# Shaping a minibinder for a HutD family protein

The binder covers a patch of a Kineosporia HutD family protein where the start of the chain lies near strands and loops from its far end. Hydrophobic side chains form the middle of this surface, and charged ones line the rim.

Target sequence: MRLLDPATVTPVPWRNRAGLTRELWNEGPVRISLADLTADAPFSELPGIDRLFVLLSGSITLDGQALEPGGQMRFGGERPVTAVVHRPGRALNLMIHRGHGSGDITISEKAPAEADFVVVLGENRFAGIRLTPANR

Starting binder, 85 residues: SEDEERAEQHRRVARRLVRIARNFLANADGDDEYDYKFGRVLLQYFRDYIKRNLTRDDQRRFLREHRRLLRAFRRKFPRLYRRHQ

This is the structural model for those sequences.
Amino acid sequence: MRLLDPATVTPVPWRNRAGLTRELWNEGPVRISLADLTADAPFSELPGIDRLFVLLSGSITLDGQALEPGGQMRFGGERPVTAVVHRPGRALNLMIHRGHGSGDITISEKAPAEADFVVVLGENRFAGIRLTPANR
Amino acid sequence: SEDEERAEQHRRVARRLVRIARNFLANADGDDEYDYKFGRVLLQYFRDYIKRNLTRDDQRRFLREHRRLLRAFRRKFPRLYRRHQ
Repeated sequence: MRLLDPATVTPVPWRNRAGLTRELWNEGPVRISLADLTADAPFSELPGIDRLFVLLSGSITLDGQALEPGGQMRFGGERPVTAVVHRPGRALNLMIHRGHGSGDITISEKAPAEADFVVVLGENRFAGIRLTPANR
Repeated sequence: SEDEERAEQHRRVARRLVRIARNFLANADGDDEYDYKFGRVLLQYFRDYIKRNLTRDDQRRFLREHRRLLRAFRRKFPRLYRRHQ
């Protein structure tokens, strides 16, 4: 288990200024980031990457799917996805190279059990990330 | 200055980590192996953060907080702490 704390990471503004990204992990086939979403914008295209997007706060629509806090969406990184921001918010992103397994994200008030990563979201709010190895 | 701004930012993170650790200990199950493991990781992360990021004066202050948290951790997990020494 590895602990990730976004408060220790300097955010990087997007080129279009519609948000900020904190890169929490980028090693091997796995990337984890926390995004602040402030305005409508297209997501970067990431061919060959499987994405899991979890909305933590705010209210957005991703390609016609409305998400409220706790809402999740899985999509291939090559898919052209556009966010419509109804209320500014934050989202956790898990990006895994296709063919290198999958991941699940659970949000909890208590530290999640059997997580590969724990993201500190607040004083009593955590995201547990569990990776499942590829069977290929 | 930029140096004082960075030092104040690190102090804010350190204070936040103290609050996170206190809240965790208040709610943890003293016989839960996963709570024990998480608490170990959290307190080690806090100690490493202090050593790596704080000024020497701030390190002295926050290492006292870390020692307090370790004593509370030992009280919360008396069996698991002894087993894993």

The binder's first helix meets target Asp5, Glu123 and Phe126, while its second runs across the hydrophobic middle, including target Met1, Leu3 and Val118. Each step mutates the incumbent, the best design so far. All structures and effects on binding are computed estimates, untested by experiment.

## Step 1: I20H and D35E

Binder Ile20, in helix 1, rests against target Glu123 and Phe126, and binder Asp35, in helix 2, forms a salt bridge with target Lys110. Together, I20H and D35E yield a binder predicted to grip far less firmly than the incumbent. No reliable pose emerges. Polar histidine may be a poor partner for the phenylalanine ring, though either mutation could contribute.

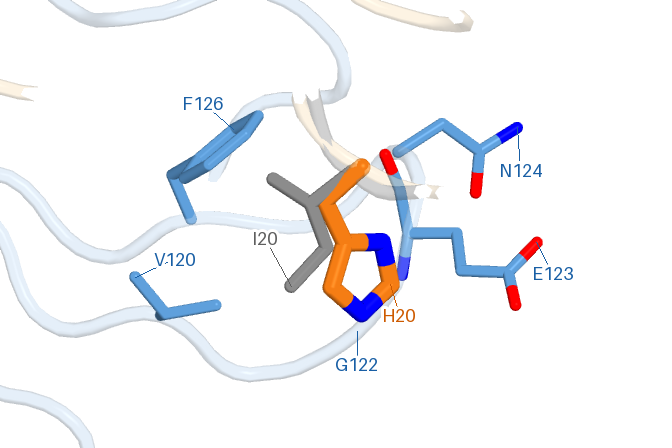
I20H overlaid on the incumbent's pose near target Glu123 and Phe126, with the old side chain gray, the new one orange and target residues blue. Each close-up shows one of several predicted models, with close polar atoms joined by dashes; the text counts only contacts that most of the models share.

## Step 2: L17G and Y49W

Binder Leu17, in helix 1, grazes target Asp5, while binder Tyr49, in helix 2, leans on target Thr8. The predicted consequence of L17G and Y49W is greatly weakened binding. The binder's placement becomes uncertain. Glycine may destabilize the helix, and tryptophan may be too bulky beside the threonine.

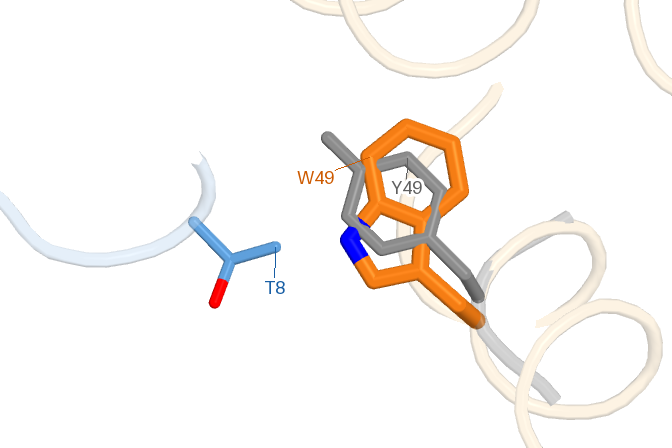
Y49W overlaid on the incumbent's pose beside target Thr8.

## Step 3: L17Y and L42D

Binder Leu17 is only a marginal neighbor of target Asp5, but binder Leu42, in helix 2, sits against target Leu3. Introduced together, L17Y and L42D give a computed affinity that is severely compromised. The model finds no convincing arrangement. Burying aspartate against leucine is probably costly, and tyrosine may crowd the binder's own helices.

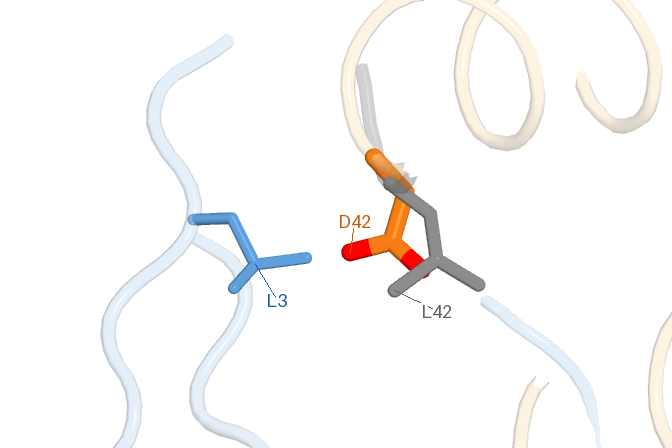
L42D overlaid on the incumbent's pose beside target Leu3.

## Step 4: D35E and V41I

Binder Asp35 pairs with target Lys110, and binder Val41, in helix 2, brushes target Met1 and Leu3. With D35E and V41I, the predicted hold on the target loosens. Ile41 settles against the methionine, but Glu35 only skims the lysine. The added hydrophobic contact may not repay the lost salt bridge.

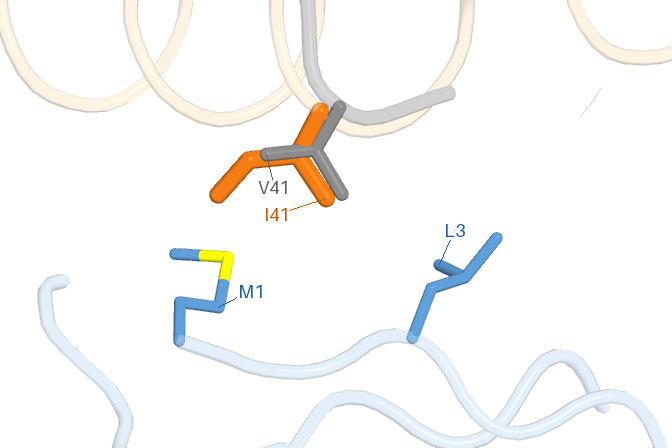
V41I beside target Met1 and Leu3.

## Step 5: F38W and L42K

Binder Phe38, in helix 2, nestles among target Met1, Leu3, Ala111, Val118 and Phe126, and binder Leu42 also covers that leucine. The F38W and L42K pair seems to hurt predicted binding badly. No dependable complex results. Tryptophan may overfill the site, while lysine brings charge to a nonpolar contact.

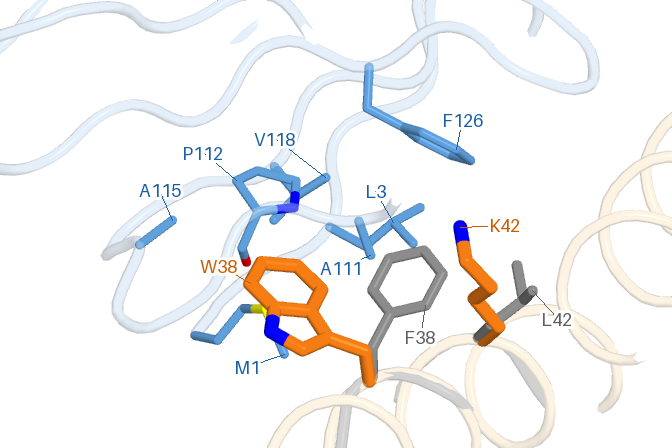
F38W and L42K overlaid on the incumbent's pose near target Met1, Leu3, Val118 and Phe126.

## Step 6: R16Q and D29K

Binder Arg16, in helix 1, makes a salt bridge with target Asp5, and binder Asp29, in a loop, just reaches target Lys110. Modeling suggests that R16Q with D29K greatly loosens binding versus the incumbent. The pose is unresolved. Neutral glutamine cannot keep the ion pair, and the new lysine may repel the target's.

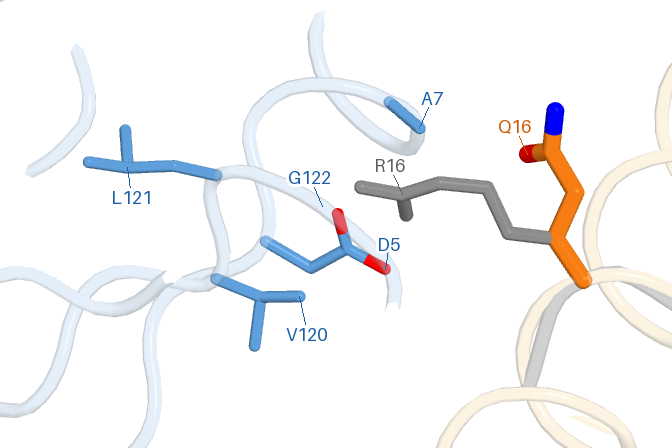
R16Q overlaid on the incumbent's pose near target Asp5 and Ala7.

## Step 7: R16Q and Y49R

Here the binder residues replaced are Arg16, the partner of target Asp5, and Tyr49, which covers target Thr8. R16Q and Y49R yield a binder expected to grip much less firmly. Its position cannot be trusted. The recurrence of R16Q suggests that the salt bridge matters, although losing the tyrosine ring could also be costly.

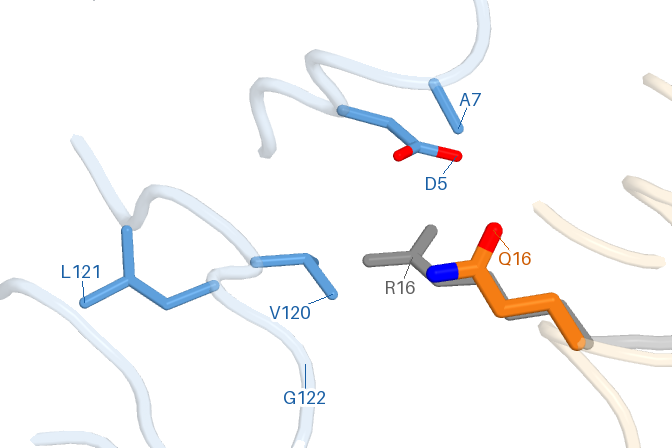
R16Q near target Asp5 and Ala7.

## Step 8: I20Y and F38I

Binder Ile20 and Phe38 both touch target Phe126, the former beside target Glu123 and the latter within the hydrophobic cluster. The computed consequence of I20Y and F38I is sharply weakened binding. No clear docking arrangement appears. Both replacements offer hydrophobic surface, so shape is the likely problem: tyrosine adds bulk at one site and isoleucine removes it at the other.

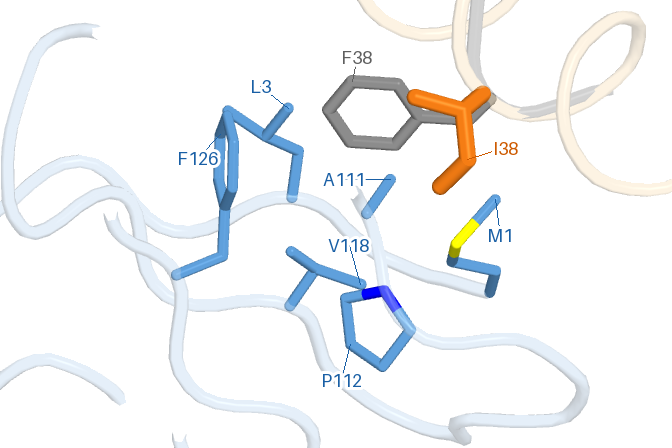
F38I overlaid on the incumbent's pose near target Leu3, Val118 and Phe126.

## Step 9: I20N and Y34L

Binder Ile20 contacts target Glu123 and Phe126. Binder Tyr34, in helix 2, lies against target Ala113 and Glu114 and hydrogen-bonds to the latter. I20N with Y34L gives a predicted affinity that is heavily compromised. The model cannot place the binder with confidence. Asparagine, like histidine and tyrosine, may lack isoleucine's compact nonpolar fit, while leucine's share is unknown.

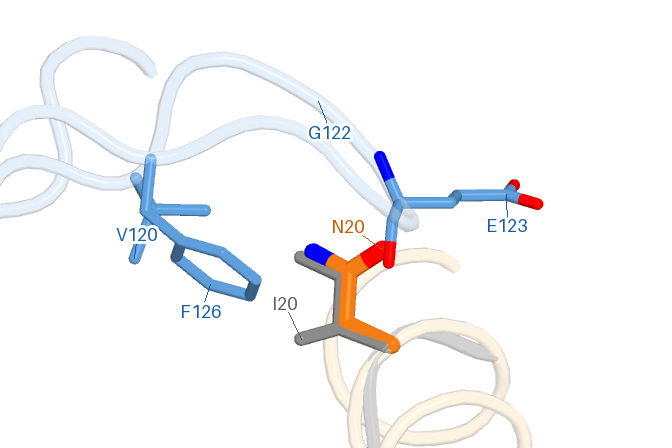
I20N overlaid on the incumbent's pose near target Glu123 and Phe126.

## Step 10: Y34N and D35E

These neighboring binder residues face the rim, Tyr34 against target Ala113 and Glu114, and Asp35 paired with target Lys110. With Y34N and D35E, the modeled hold tightens, and this variant becomes the incumbent.

Asn34 keeps only the alanine contact, and Glu35 lightly brushes target Lys110 and Ala111. Elsewhere, binder Asn23 gains a hydrogen bond to target Glu123. A smaller residue at 34 might let the helices seat better, but the contacts do not clearly explain the gain. D35E also appeared in weaker variants, and neither mutation is tested alone.

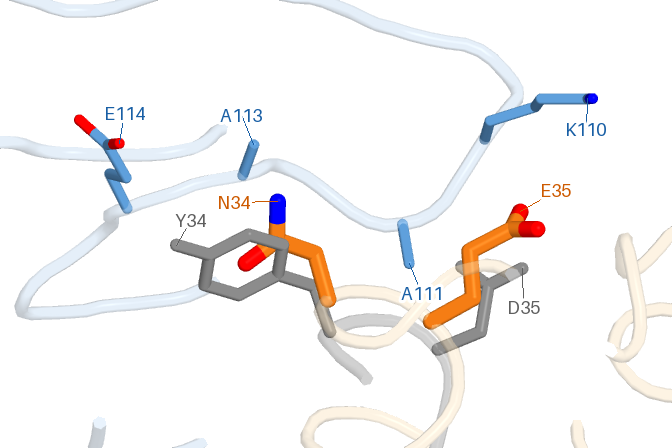
Y34N and D35E beside target Lys110, Ala111, Ala113 and Glu114.

## Step 11: F38Q and V41Q

In the new incumbent, binder Phe38 touches target Leu3, Ala111, Val118 and Phe126, and binder Val41 rests on target Met1. F38Q with V41Q seems to do great harm to predicted binding. The complex has no well-defined pose. Two polar amides probably make a poor cover for this greasy surface.

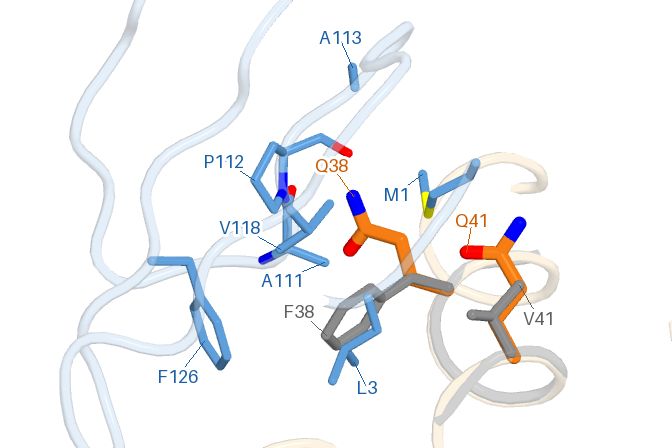
F38Q and V41Q overlaid on the incumbent's pose near target Met1, Leu3, Val118 and Phe126.

## Step 12: V13N and P78G

Binder Val13, in helix 1, skirts target Asp5, Ala7 and Thr8, whereas binder Pro78, in helix 3, makes no lasting target contact. The modeled complex suggests that V13N with P78G tightens binding, so both are carried forward.

Asn13 still grazes target Ala7 and Thr8, and Gly78 stays off the interface. Binder Tyr45 regains a contact with target Asp5, while binder Asn23 loses its new hydrogen bond. Asparagine may suit the partly exposed edge, or removing proline may relax helix 3, but the contacts leave the cause open.

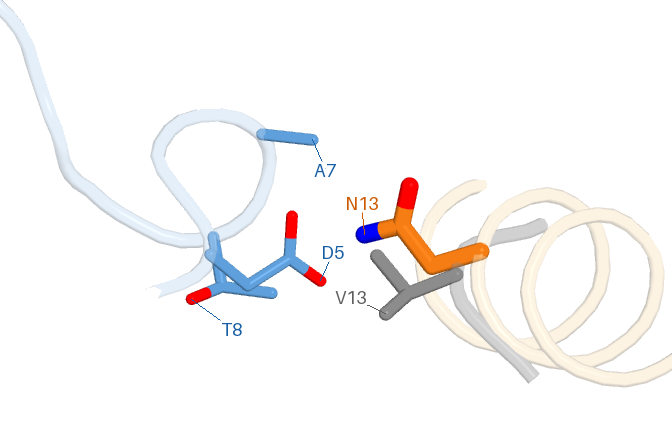
V13N near target Asp5, Ala7 and Thr8.

## Step 13: A7E and R56K

Binder Ala7, in helix 1, and binder Arg56, in helix 3, have no persistent target partners. A7E and R56K yield a binder predicted to grip about as firmly, so the incumbent stays. Neither new side chain engages the target, which probably explains the tolerance. Binder Leu42 loses its contact with target Leu3, without evident cost.

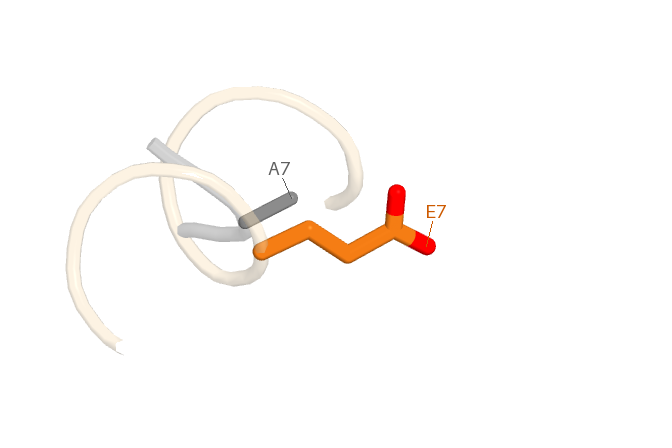
A7E, with no target residue near enough to draw.

## Step 14: T55S and H66Y

Binder Thr55, in a loop, and binder His66, in helix 3, also lack stable target contacts. The expected consequence of T55S and H66Y is roughly preserved binding, and neither is kept. Both replacements remain clear of the interface, where they presumably have little influence.

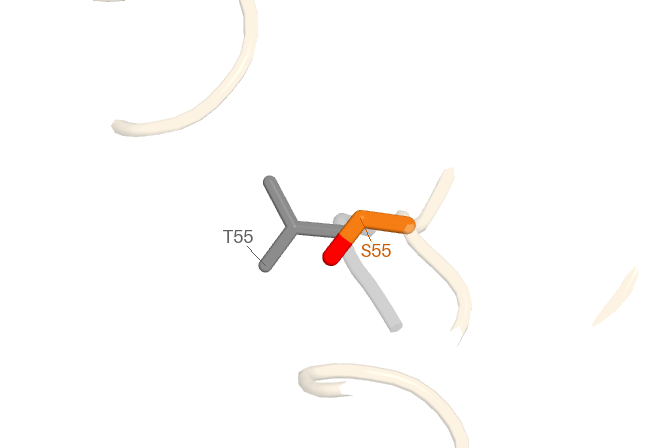
T55S, with no target residue within drawing range.

## Step 15: L17K and V41K

Binder Leu17 makes glancing contact with target Asp5, and binder Val41 lies against target Met1. Introduced into the incumbent, L17K and V41K give a modeled affinity that is markedly compromised.

Yet Lys17 forms a salt bridge with target Asp5, and Lys41 still meets the methionine. Binder Arg16 also gains contact with target Ala7, and binder Asn23 hydrogen-bonds to target Glu123. These additions do not explain the decline. Perhaps partly burying the charges costs more than they return, or Leu17 supports the binder's fold, which would also fit the glycine and tyrosine results.

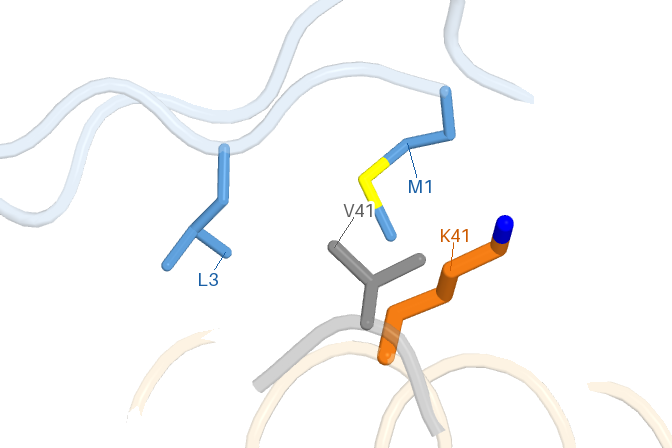
V41K beside target Met1 and Leu3.

## Step 16: N13D and R16M

Binder Asn13 sits lightly against target Ala7 and Thr8, and binder Arg16 bridges to target Asp5. With N13D and R16M, the predicted hold loosens drastically. No credible pose remains. Methionine, like glutamine, cannot supply the positive charge, and the added aspartate may repel the target's.

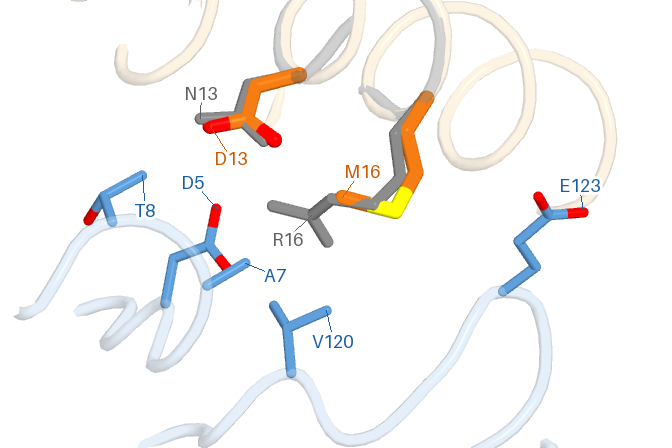
R16M and N13D overlaid on the incumbent's pose near target Asp5, Ala7 and Thr8.

## The resulting design

The best design is the incumbent from step 12, carrying V13N, Y34N, D35E and P78G. Its modeled interface is confident, and it is predicted to bind far better than the starting binder.

Final sequence: SEDEERAEQHRRNARRLVRIARNFLANADGDDENEYKFGRVLLQYFRDYIKRNLTRDDQRRFLREHRRLLRAFRRKFGRLYRRHQ

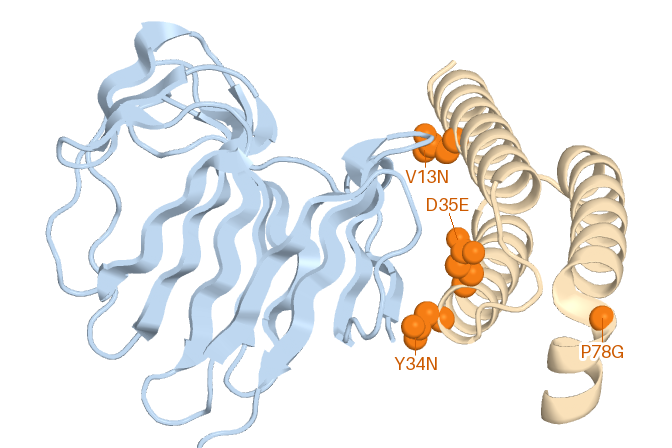
The whole final complex, with the target pale blue, the binder pale orange and side chains that differ from the start as orange spheres.

## What this target wants

Because mutations came in pairs, preferences at single positions are inferences. The predictions favor a closely fitted hydrophobic center. Binder Phe38 supplies a ring among target Met1, Leu3, Ala111, Val118 and Phe126. Around it, aliphatic binder residues complete the cover: Ile20 on target Phe126, Val41 on target Met1 and Leu42 on target Leu3.

At the rim, the favored design has binder Arg16 and Arg19 paired with target Asp5 and Glu123. Binder Tyr45 lies against target Leu3 and Asp5, and binder Tyr49 against target Thr8, although Arg19 and Tyr45 are never varied. Small polar asparagines fit at binder positions 13 and 34, and neither the hydrogen bond to target Glu114 nor the salt bridge to target Lys110 appears essential.

The predictions argue against resizing Phe38 or Ile20, putting polar or charged groups in the hydrophobic center, removing the charge of Arg16, or replacing Leu17, even to gain a salt bridge.